# Designing an antibody Fv against a VRR-NUC domain-containing protein

The target is a VRR-NUC domain-containing protein from Alcaligenaceae: MRESLIEAHGLRLLTAAGQLFLKFTSPARRSVPDRIRLAPIPPEHRELVARYVSFVELKATGKKPTAAQEREHARLRALGYDVRVIDSKAGVNDYVNEVTT

The starting Fv, numbered sequentially along each chain: VH: EVTLKESGPALVKPTQTLTLTCTFSGFSLTTRIYGVGWIRQPPGKALEWLANIRSDDTKDYNPSLKNRLTISKDTSKNQVVLTMTNMDPVDTATYYCARVNNSLLDVWGQGTMVTVSS VL: DIQMTQSPSSLSASVGDRVTITCLASEDVGPIVAWYQQKPGKAPKLLIYANRWLVSGVPSRFSGSGSGTDYTLTISSLQPEDFATYYCQQYDLLPWTFGGGTKVEIK

Predicted starting complex, target first:
């Protein structure tokens, strides 16, 4: 069975189960795994998960997310994932301090 | 244990401004994923979402009630305040506050009944 | 705004019955649907989040299913404590909206 058929089968099943099965790519890291799976987080675990996993949107100084980006952020938050928008070096410093202490 | 409690007047006259306070414990608005939302329910009717405030002070309002609602927080007191102007008898409802857990209304207060009449 | 159309508005059932409640969204809300139980004089209680995931402590006889615009709450064997009004809610797009409710009564 071809890899594309296996991947499509997984995508159908996980989507039907209300989970995200997103293509995982990094231009600078060629051997990353094919997909990241994101399941809805139980409310009682969301604070804990937020300490270890964040989705970070980086913007030029003073720029805001586009409407399309805001919709994606809302979907991630609805599953219980922490989403941050950072547009400055000071903002990055604050974020790094929060997640490393 | 997470708890929320609504307080405010039980009776408001038409045209007056309603001010409701949600006092909560077991979580803090210093935690970025949390917020507080307000929902109302007219007697015998369905629930209607009114407004949210998040720990980062992001505010969202139901557009059907725009210009009538103001939401604010006092993080040190664990309080959120909702103000609704120009009250009318159709606004008679039970008003709930609830914790917003990254968009999910996972814990609710007991509600407070507000009657609007002359 | 996304309208949530819930049916039936009421039903009568006996202990042990299988109960099915449906909710139709006016547009695709993905799996971002919650279900609440409300007893007279009480606040709503969250039962299910993200369509099919049970809140801790909710009995396994409750289940959510569906996709896209069509969502269903099922109670596999109705118990005496399950007589209540049930609401669906989408929390995909602001303003968040609720279904009209389904009152489950003793036959």
């Amino acid at each position: 069975m071809r890899e594309s058929l296996i991947e499509a089968h997984g995508l159908r099943l996980l989507t039907a189960a209300g989970q995200l099965f997103l293509k995982f790519t990094s231009p600078a890291r060629r051997s990353v795994p094919d997909r990241i799976r994101l399941a809805p987080i139980p409310p009682e675990h969301r604070e804990l998960v937020a300490r270890y996993v964040s989705f970070v949107e980086l913007k030029a100084t003073g720029k805001k997310p586009t409407a399309a980006q805001e919709r994606e952020h809302a979907r991630l938050r609805a599953l219980g994932y922490d989403v941050r928008v950072i547009d400055s070096k000071a903002g990055v410093n604050d974020y790094v301090n929060e997640v490393t202490t | 244990e997470v708890t929320l409690k609504e307080s405010g007047p039980a009776l408001v006259k038409p045209t007056q401004t309603l001010t409701l306070t949600c006092t909560f414990s077991g979580f803090s608005l210093t935690t970025r994923i949390y917020g507080v939302g307000w929902i109302r329910q007219p007697p015998g009717k369905a629930l209607e979402w009114l407004a949210n405030i998040r720990s980062d002070d992001t505010k969202d309002y139901n557009p059907s009630l725009k210009n009538r609602l103001t939401i604010s927080k006092d993080t040190s007191k664990n309080q959120v305040v909702l103000t609704m102007t120009n009250m009318d008898p159709v606004d008679t409802a039970t008003y709930y506050c609830a914790r917003v857990n990254n968009s999910l209304l996972d814990v609710w207060g007991q509600g407070t009944m507000v009657t609007v009449s002359s | 705004d996304i309208q949530m159309t819930q049916s039936p508005s009421s039903l009568s059932a006996s202990v042990g019955d299988r109960v099915t409640i449906t909710c139709l969204a006016s547009e695709d809300v993905g799996p971002i649907v919650a279900w609440y139980q409300q007893k007279p004089g009480k606040a709503p209680k969250l039962l299910i989040y993200a369509n099919r995931w049970l809140v801790s402590g909710v009995p396994s006889r409750f289940s959510g299913s569906g996709s896209g615009t069509d969502y269903t709450l099922t109670i596999s064997s109705l118990q005496p404590e399950d007589f209540a009004t049930y609401y669906c809610q989408q929390y995909d797009l602001l303003p968040w909206t609720f279904g009209g409710g389904t009152k489950v009564e003793i036959k």

All structures and binding effects described here come from computation, not from experiment.

## The heavy loops around target P43, R46 and E47

Q: What does heavy N101D/light P31L do to the starting design?

A: It is expected to hurt greatly, so the start remains the running best. Heavy N101, in CDR-H3, hydrogen-bonds to the backbone of target P43 and lies against R46, while light P31 touches target G18. The variant cannot be placed reliably on the target. One possible reason is that aspartate lacks asparagine's side-chain hydrogen-bond donor.

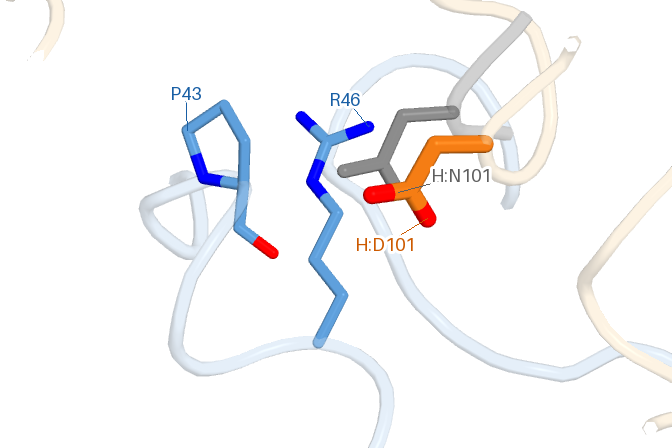
Heavy N101D beside target P43 and R46, with the old side chain gray, the new one orange and target residues blue. In every panel, a dashed line is a polar contact in that particular model; only those that persist from model to model count as bonds in the text.

Q: How does heavy T31R/light D28G fare?

A: Predicted binding is about the same, and neither mutation is kept. Heavy R31 preserves the CDR-H1 contact with target E47 and adds a salt bridge, while light G28 gives up a marginal contact with target R71 and R75. The bridge may barely repay the cost of shedding water, or the changes may cancel.

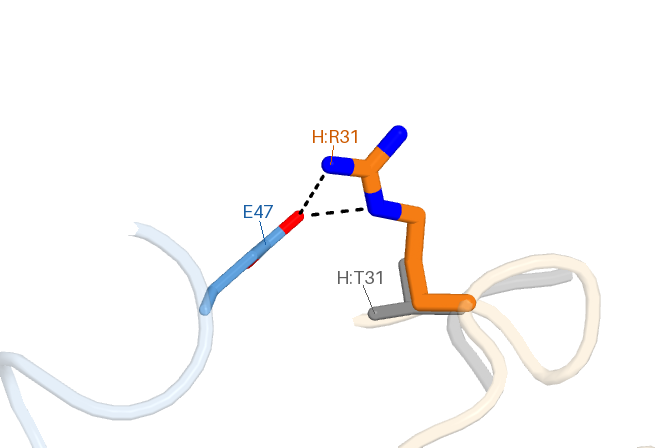
Heavy T31R beside target E47.

Q: What follows from heavy R54D/N101E?

A: This is a far poorer predicted binder and is discarded. Heavy R54 sits near target R77, so reversing its charge looks attractive, yet no dependable bound structure emerges. Heavy 101 has again become acidic, which suggests that the neutral amide matters there.

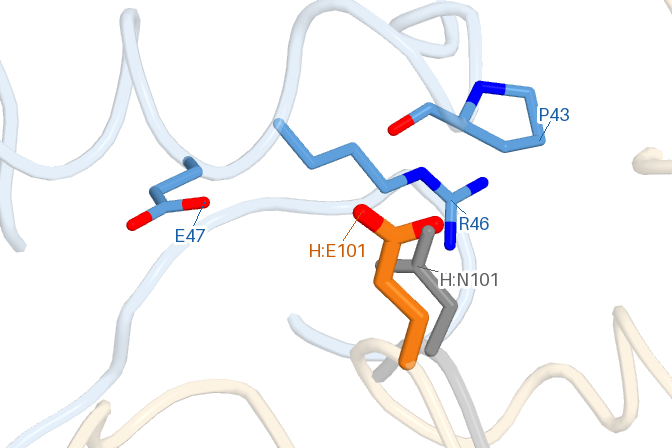
Heavy N101E with target P43, R46 and E47.

## The light chain on the target's P40 loop and R75 helix

Q: What is the effect of light Y49L/Y91H?

A: Little change in binding is predicted, and the start stays in place. At framework position 49, leucine retains target P43 but loses P42. In CDR-L3, histidine rests on target A78 as tyrosine does. Both sites appear to tolerate a somewhat smaller side chain.

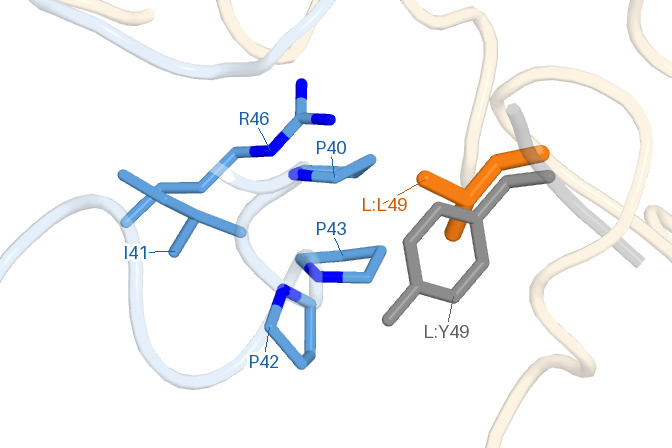
Light Y49L with target P40, I41, P42, P43 and R46.

Q: How does light I32F/D92W compare?

A: It is predicted to bind better and becomes the running best. Light F32 keeps target R75 and A78 and also reaches L79. Light W92 trades salt bridges with target R71 and R75 for packing against R71, A74 and R75. Heavy N102 also gains a hydrogen bond to the backbone of target Y81. Arginine offers a long aliphatic stem and a flat head, so an aromatic ring may suit this helix better than a countercharge, though neither mutation is tested alone.

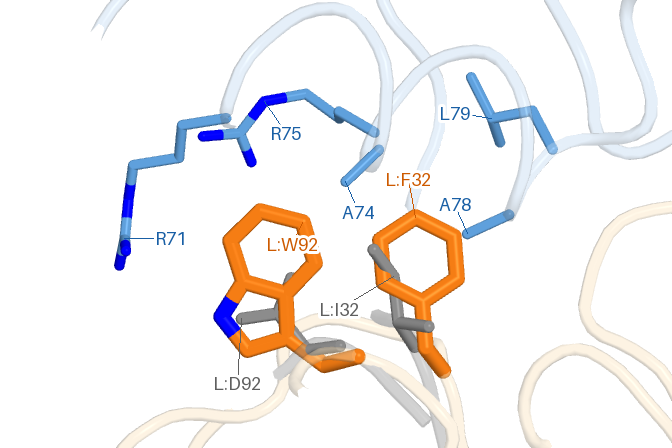
Light I32F/D92W with target R71, A74, R75, A78 and L79.

## The heavy loops between target R46 and D82

Q: With light F32 and W92 in place, what does heavy N102T/light W53Y do?

A: The pair is expected to help, and both mutations are carried forward. Heavy T102 loses asparagine's hydrogen bonds to the backbone of target G80 and Y81 but sits against R77, G80 and Y81. In CDR-L2, where W53 only grazes target P40, Y53 rests on it and hydrogen-bonds to Q19 and the A17 backbone. Light Y49 also picks up target P40 and I41. A closer light-chain fit could explain the gain, but the credit cannot be divided.

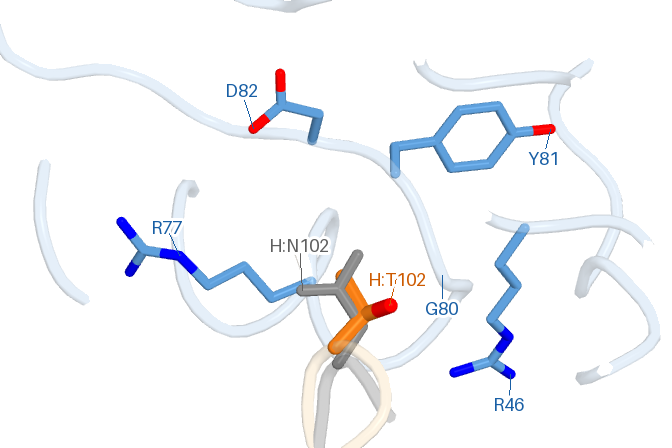
Heavy N102T with target R46, R77, G80, Y81 and D82.

Q: What happens with heavy I33R/light W92Y?

A: Predicted binding worsens, so the running best stands. Heavy R33 still meets target R46 and E47 but loses D82, and heavy Y34 no longer packs against target E47. Light Y92 keeps target A74 and R75 but loses R71. Thinner packing at either site could be responsible.

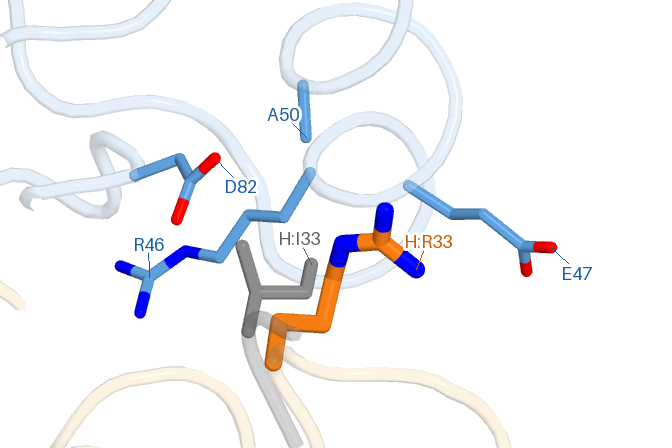
Heavy I33R with target R46, E47, A50 and D82.

Q: How does heavy T102Y/light Y91W fare?

A: It is predicted to bind far worse and is dropped. Heavy Y102 keeps target G80 and Y81 but leaves R77 for R46 and D82, while heavy I33 loses its contact with target D82. Light W91 touches target A78 as before. The extra bulk at one or both sites may disturb the fit of neighbouring residues.

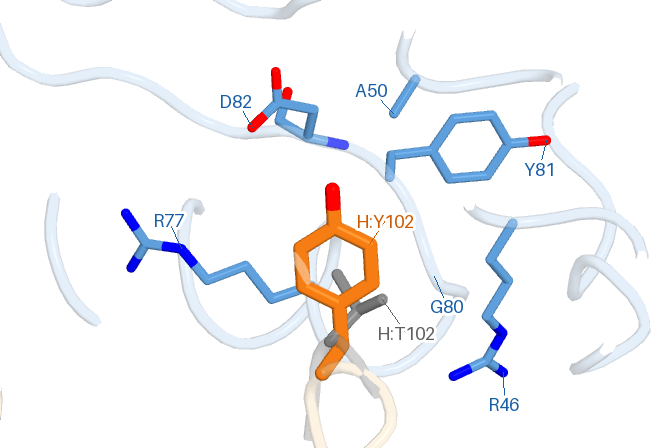
Heavy T102Y with target R46, A50, R77, G80, Y81 and D82.

## The contacts around target A17, P43 and A78

Q: What is the effect of light F32Y/R52Y?

A: The variant is a poorer predicted binder and is not kept. Light Y32 touches the same target residues as F32. Light Y52 extends a contact with target A17 to A16 and G18 and hydrogen-bonds to the A16 backbone, and heavy S103 gains a hydrogen bond to the backbone of target R77. These added contacts do not explain the decline.

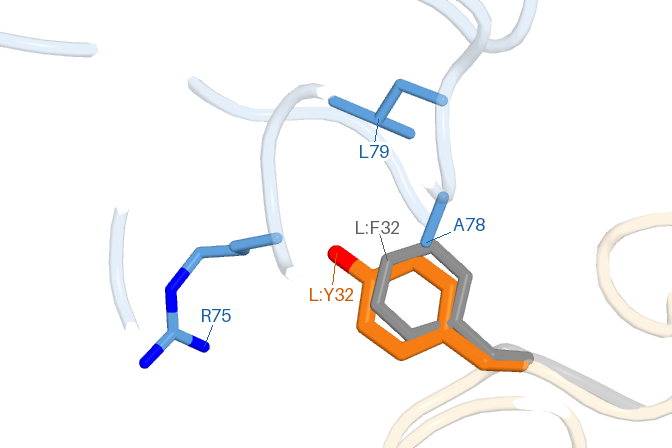
Light F32Y with target R75, A78 and L79.

Q: What follows from heavy I33R/light Y91R?

A: These mutations are expected to hurt badly, and both are left behind. In the running best, heavy I33 lies against target R46, E47 and D82, and light Y91 against target A78. The variant has no trustworthy placement. Added positive charge may be unwelcome near target R46 and the arginine-rich helix.

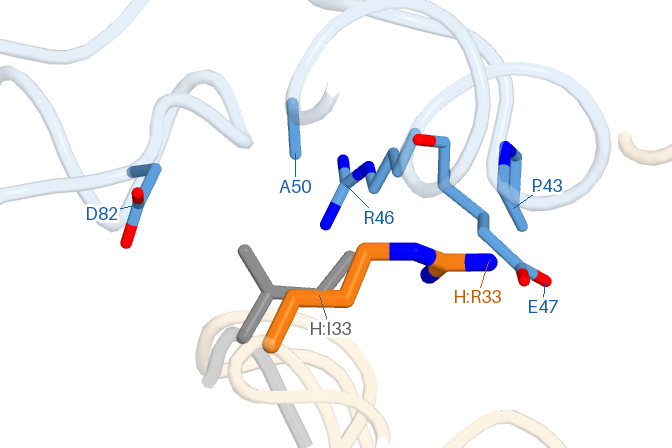
Heavy I33R with target P43, R46, E47, A50 and D82.

Q: How does heavy L104Y/light L93P compare?

A: Predicted binding is far worse, leaving the running best unchanged. Heavy L104 nestles against target P43 and R46, while light L93 only brushes target R71. No reliable complex is obtained for the variant. Tyrosine might crowd the first site, or proline might distort CDR-L3.

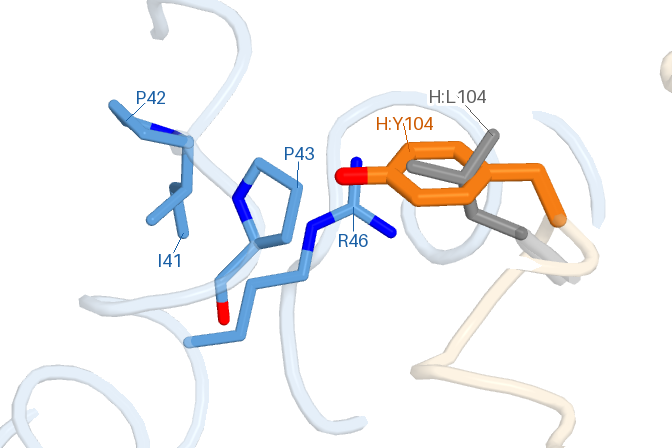
Heavy L104Y with target I41, P42, P43 and R46.

Q: What does light F32Y/Y49F do?

A: It is expected to hurt and is set aside. Light Y32 still meets target R75, A78 and L79, and light F49 still spans target P40 through P43, so the contacts offer no explanation. Both variants containing F32Y decline, hinting that a hydroxyl is poorly accommodated there, although each carries another mutation.

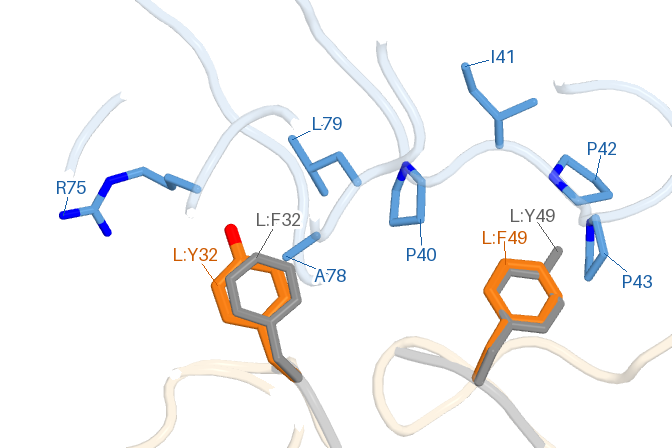
Light F32Y/Y49F with target P40 through P43, R75, A78 and L79.

## CDR-H3 beside target R77 and G80

Q: What happens with heavy T102P/light F32I?

A: This is a better predicted binder and becomes the running best. Heavy P102 keeps target R77 and G80 but loses Y81, the restored light I32 loses target L79, and heavy L104 loses target R46. However, heavy S103 now lies against target R77 and hydrogen-bonds to the backbone of R77 and A78. Proline restricts backbone motion and may hold its neighbour in a useful position, though the light-chain reversion could also contribute.

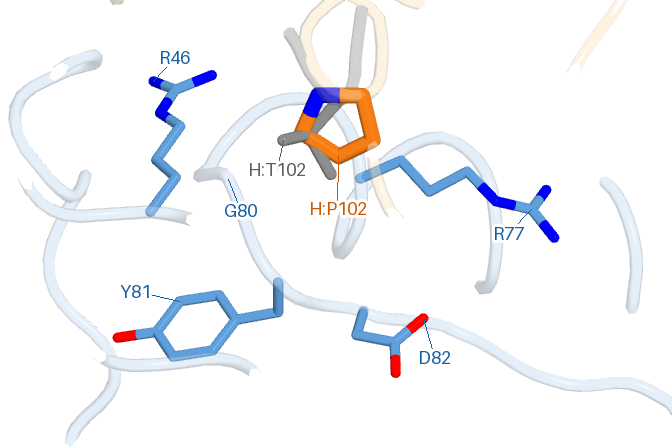
Heavy T102P with target R46, R77, G80, Y81 and D82.

Q: With heavy P102 and light I32 carried forward, how does heavy Y34K/P102Y fare?

A: It is predicted to bind worse and is discarded. Heavy K34 replaces tyrosine's hydrogen bond and packing at target E47 with a salt bridge. Heavy Y102 again leaves target R77 and reaches R46, Y81 and D82, while heavy I33 and N101 lose their packing against target R46. The ring may displace its neighbours, at a cost not repaid even with another salt bridge, from light E27 to target R71.

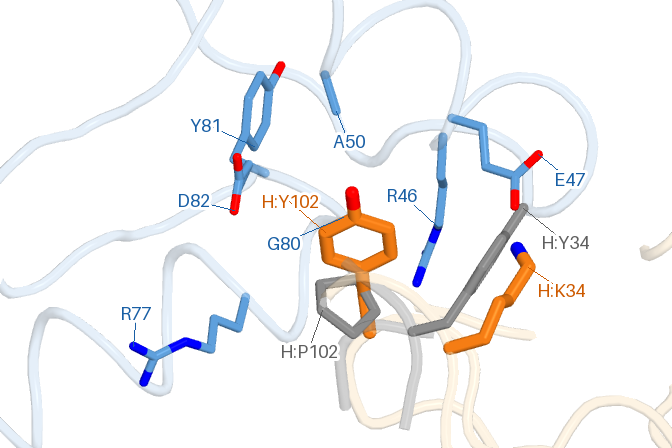
Heavy Y34K/P102Y with target R46, E47, A50, R77, G80, Y81 and D82.

## The light chain near target A17 and P40

Q: What is the effect of light P31L/R52L?

A: It is expected to make little difference and is not adopted. The leucines preserve contact with target G18 and A17, respectively. Hydrogen bonds from light R52 to the target A16 backbone and from light G30 to target R75 disappear, as does light Y49's contact with target I41. The tolerance of P31L here points toward heavy N101D as the cause of the first variant's decline.

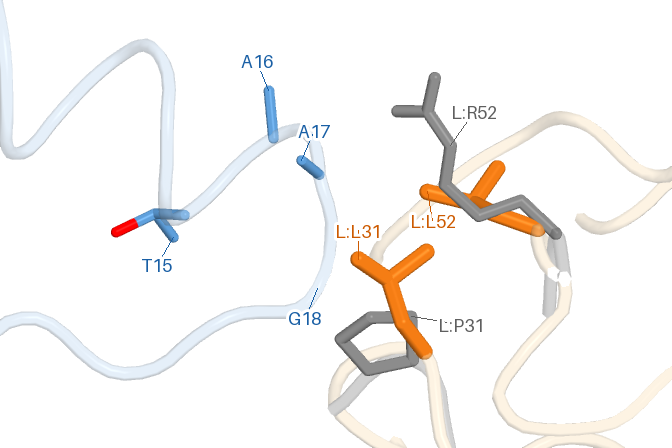
Light P31L/R52L with target T15, A16, A17 and G18.

Q: What follows from light Y49D/L93I?

A: The result is a far poorer predicted binder, and it is not kept. Light D49 forms a salt bridge with target R46 but abandons the P40 to P43 stretch, and light I93 loses target R71. Heavy S103 and light G30 also lose their hydrogen bonds to the target helix. Since leucine at light 49 is tolerated in an earlier variant, the loss of nonpolar cover is a plausible cause.

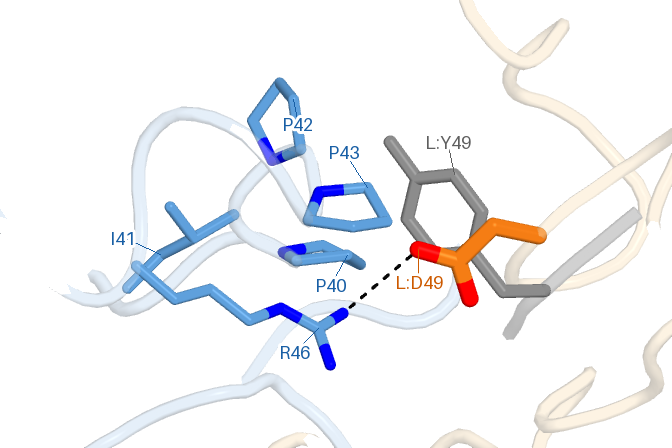
Light Y49D with target P40, I41, P42, P43 and R46.

## The whole interface

The best design overall carries heavy N102P and light W53Y/D92W. It is predicted to bind far better than the start, with moderate confidence in the modelled interface.

Its sequence: VH: EVTLKESGPALVKPTQTLTLTCTFSGFSLTTRIYGVGWIRQPPGKALEWLANIRSDDTKDYNPSLKNRLTISKDTSKNQVVLTMTNMDPVDTATYYCARVNPSLLDVWGQGTMVTVSS VL: DIQMTQSPSSLSASVGDRVTITCLASEDVGPIVAWYQQKPGKAPKLLIYANRYLVSGVPSRFSGSGSGTDYTLTISSLQPEDFATYYCQQYWLLPWTFGGGTKVEIK

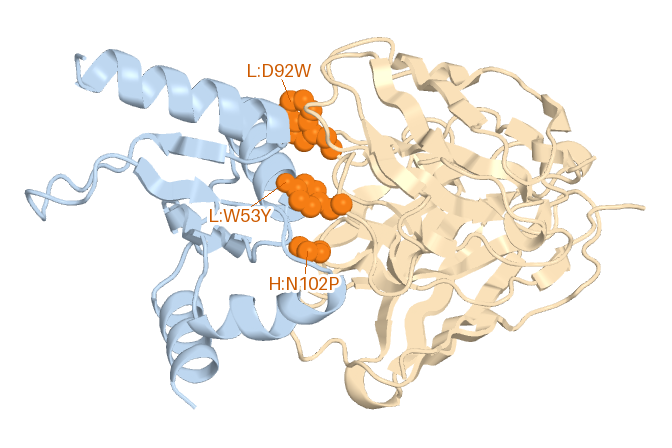
The final complex, with the target pale blue, the binder pale orange and side chains that differ from the start as orange spheres.

On the light chain, the predictions favor nonpolar packing: tryptophan at 92 against target R71, A74 and R75, isoleucine or phenylalanine at 32 beside target A78, and a residue such as tyrosine at 49 over target P40 to P43. Tyrosine at light 53 combines packing with hydrogen bonds to target A17 and Q19.

On the heavy chain, they favor a neutral asparagine at 101 near target P43 and R46, and a compact residue at 102, with proline in the best design and S103 bonding to the target helix backbone. Heavy I33 and Y34 are worth keeping against target E47.

The predictions argue against acids at heavy 101 or light 49, arginine at heavy 33 or light 91, bulky rings at heavy 102 or 104, and tyrosine at light 32. These preferences are inferred from paired mutations, but no variant that adds a salt bridge improves predicted binding, so close fit appears a better guide here than matching charges.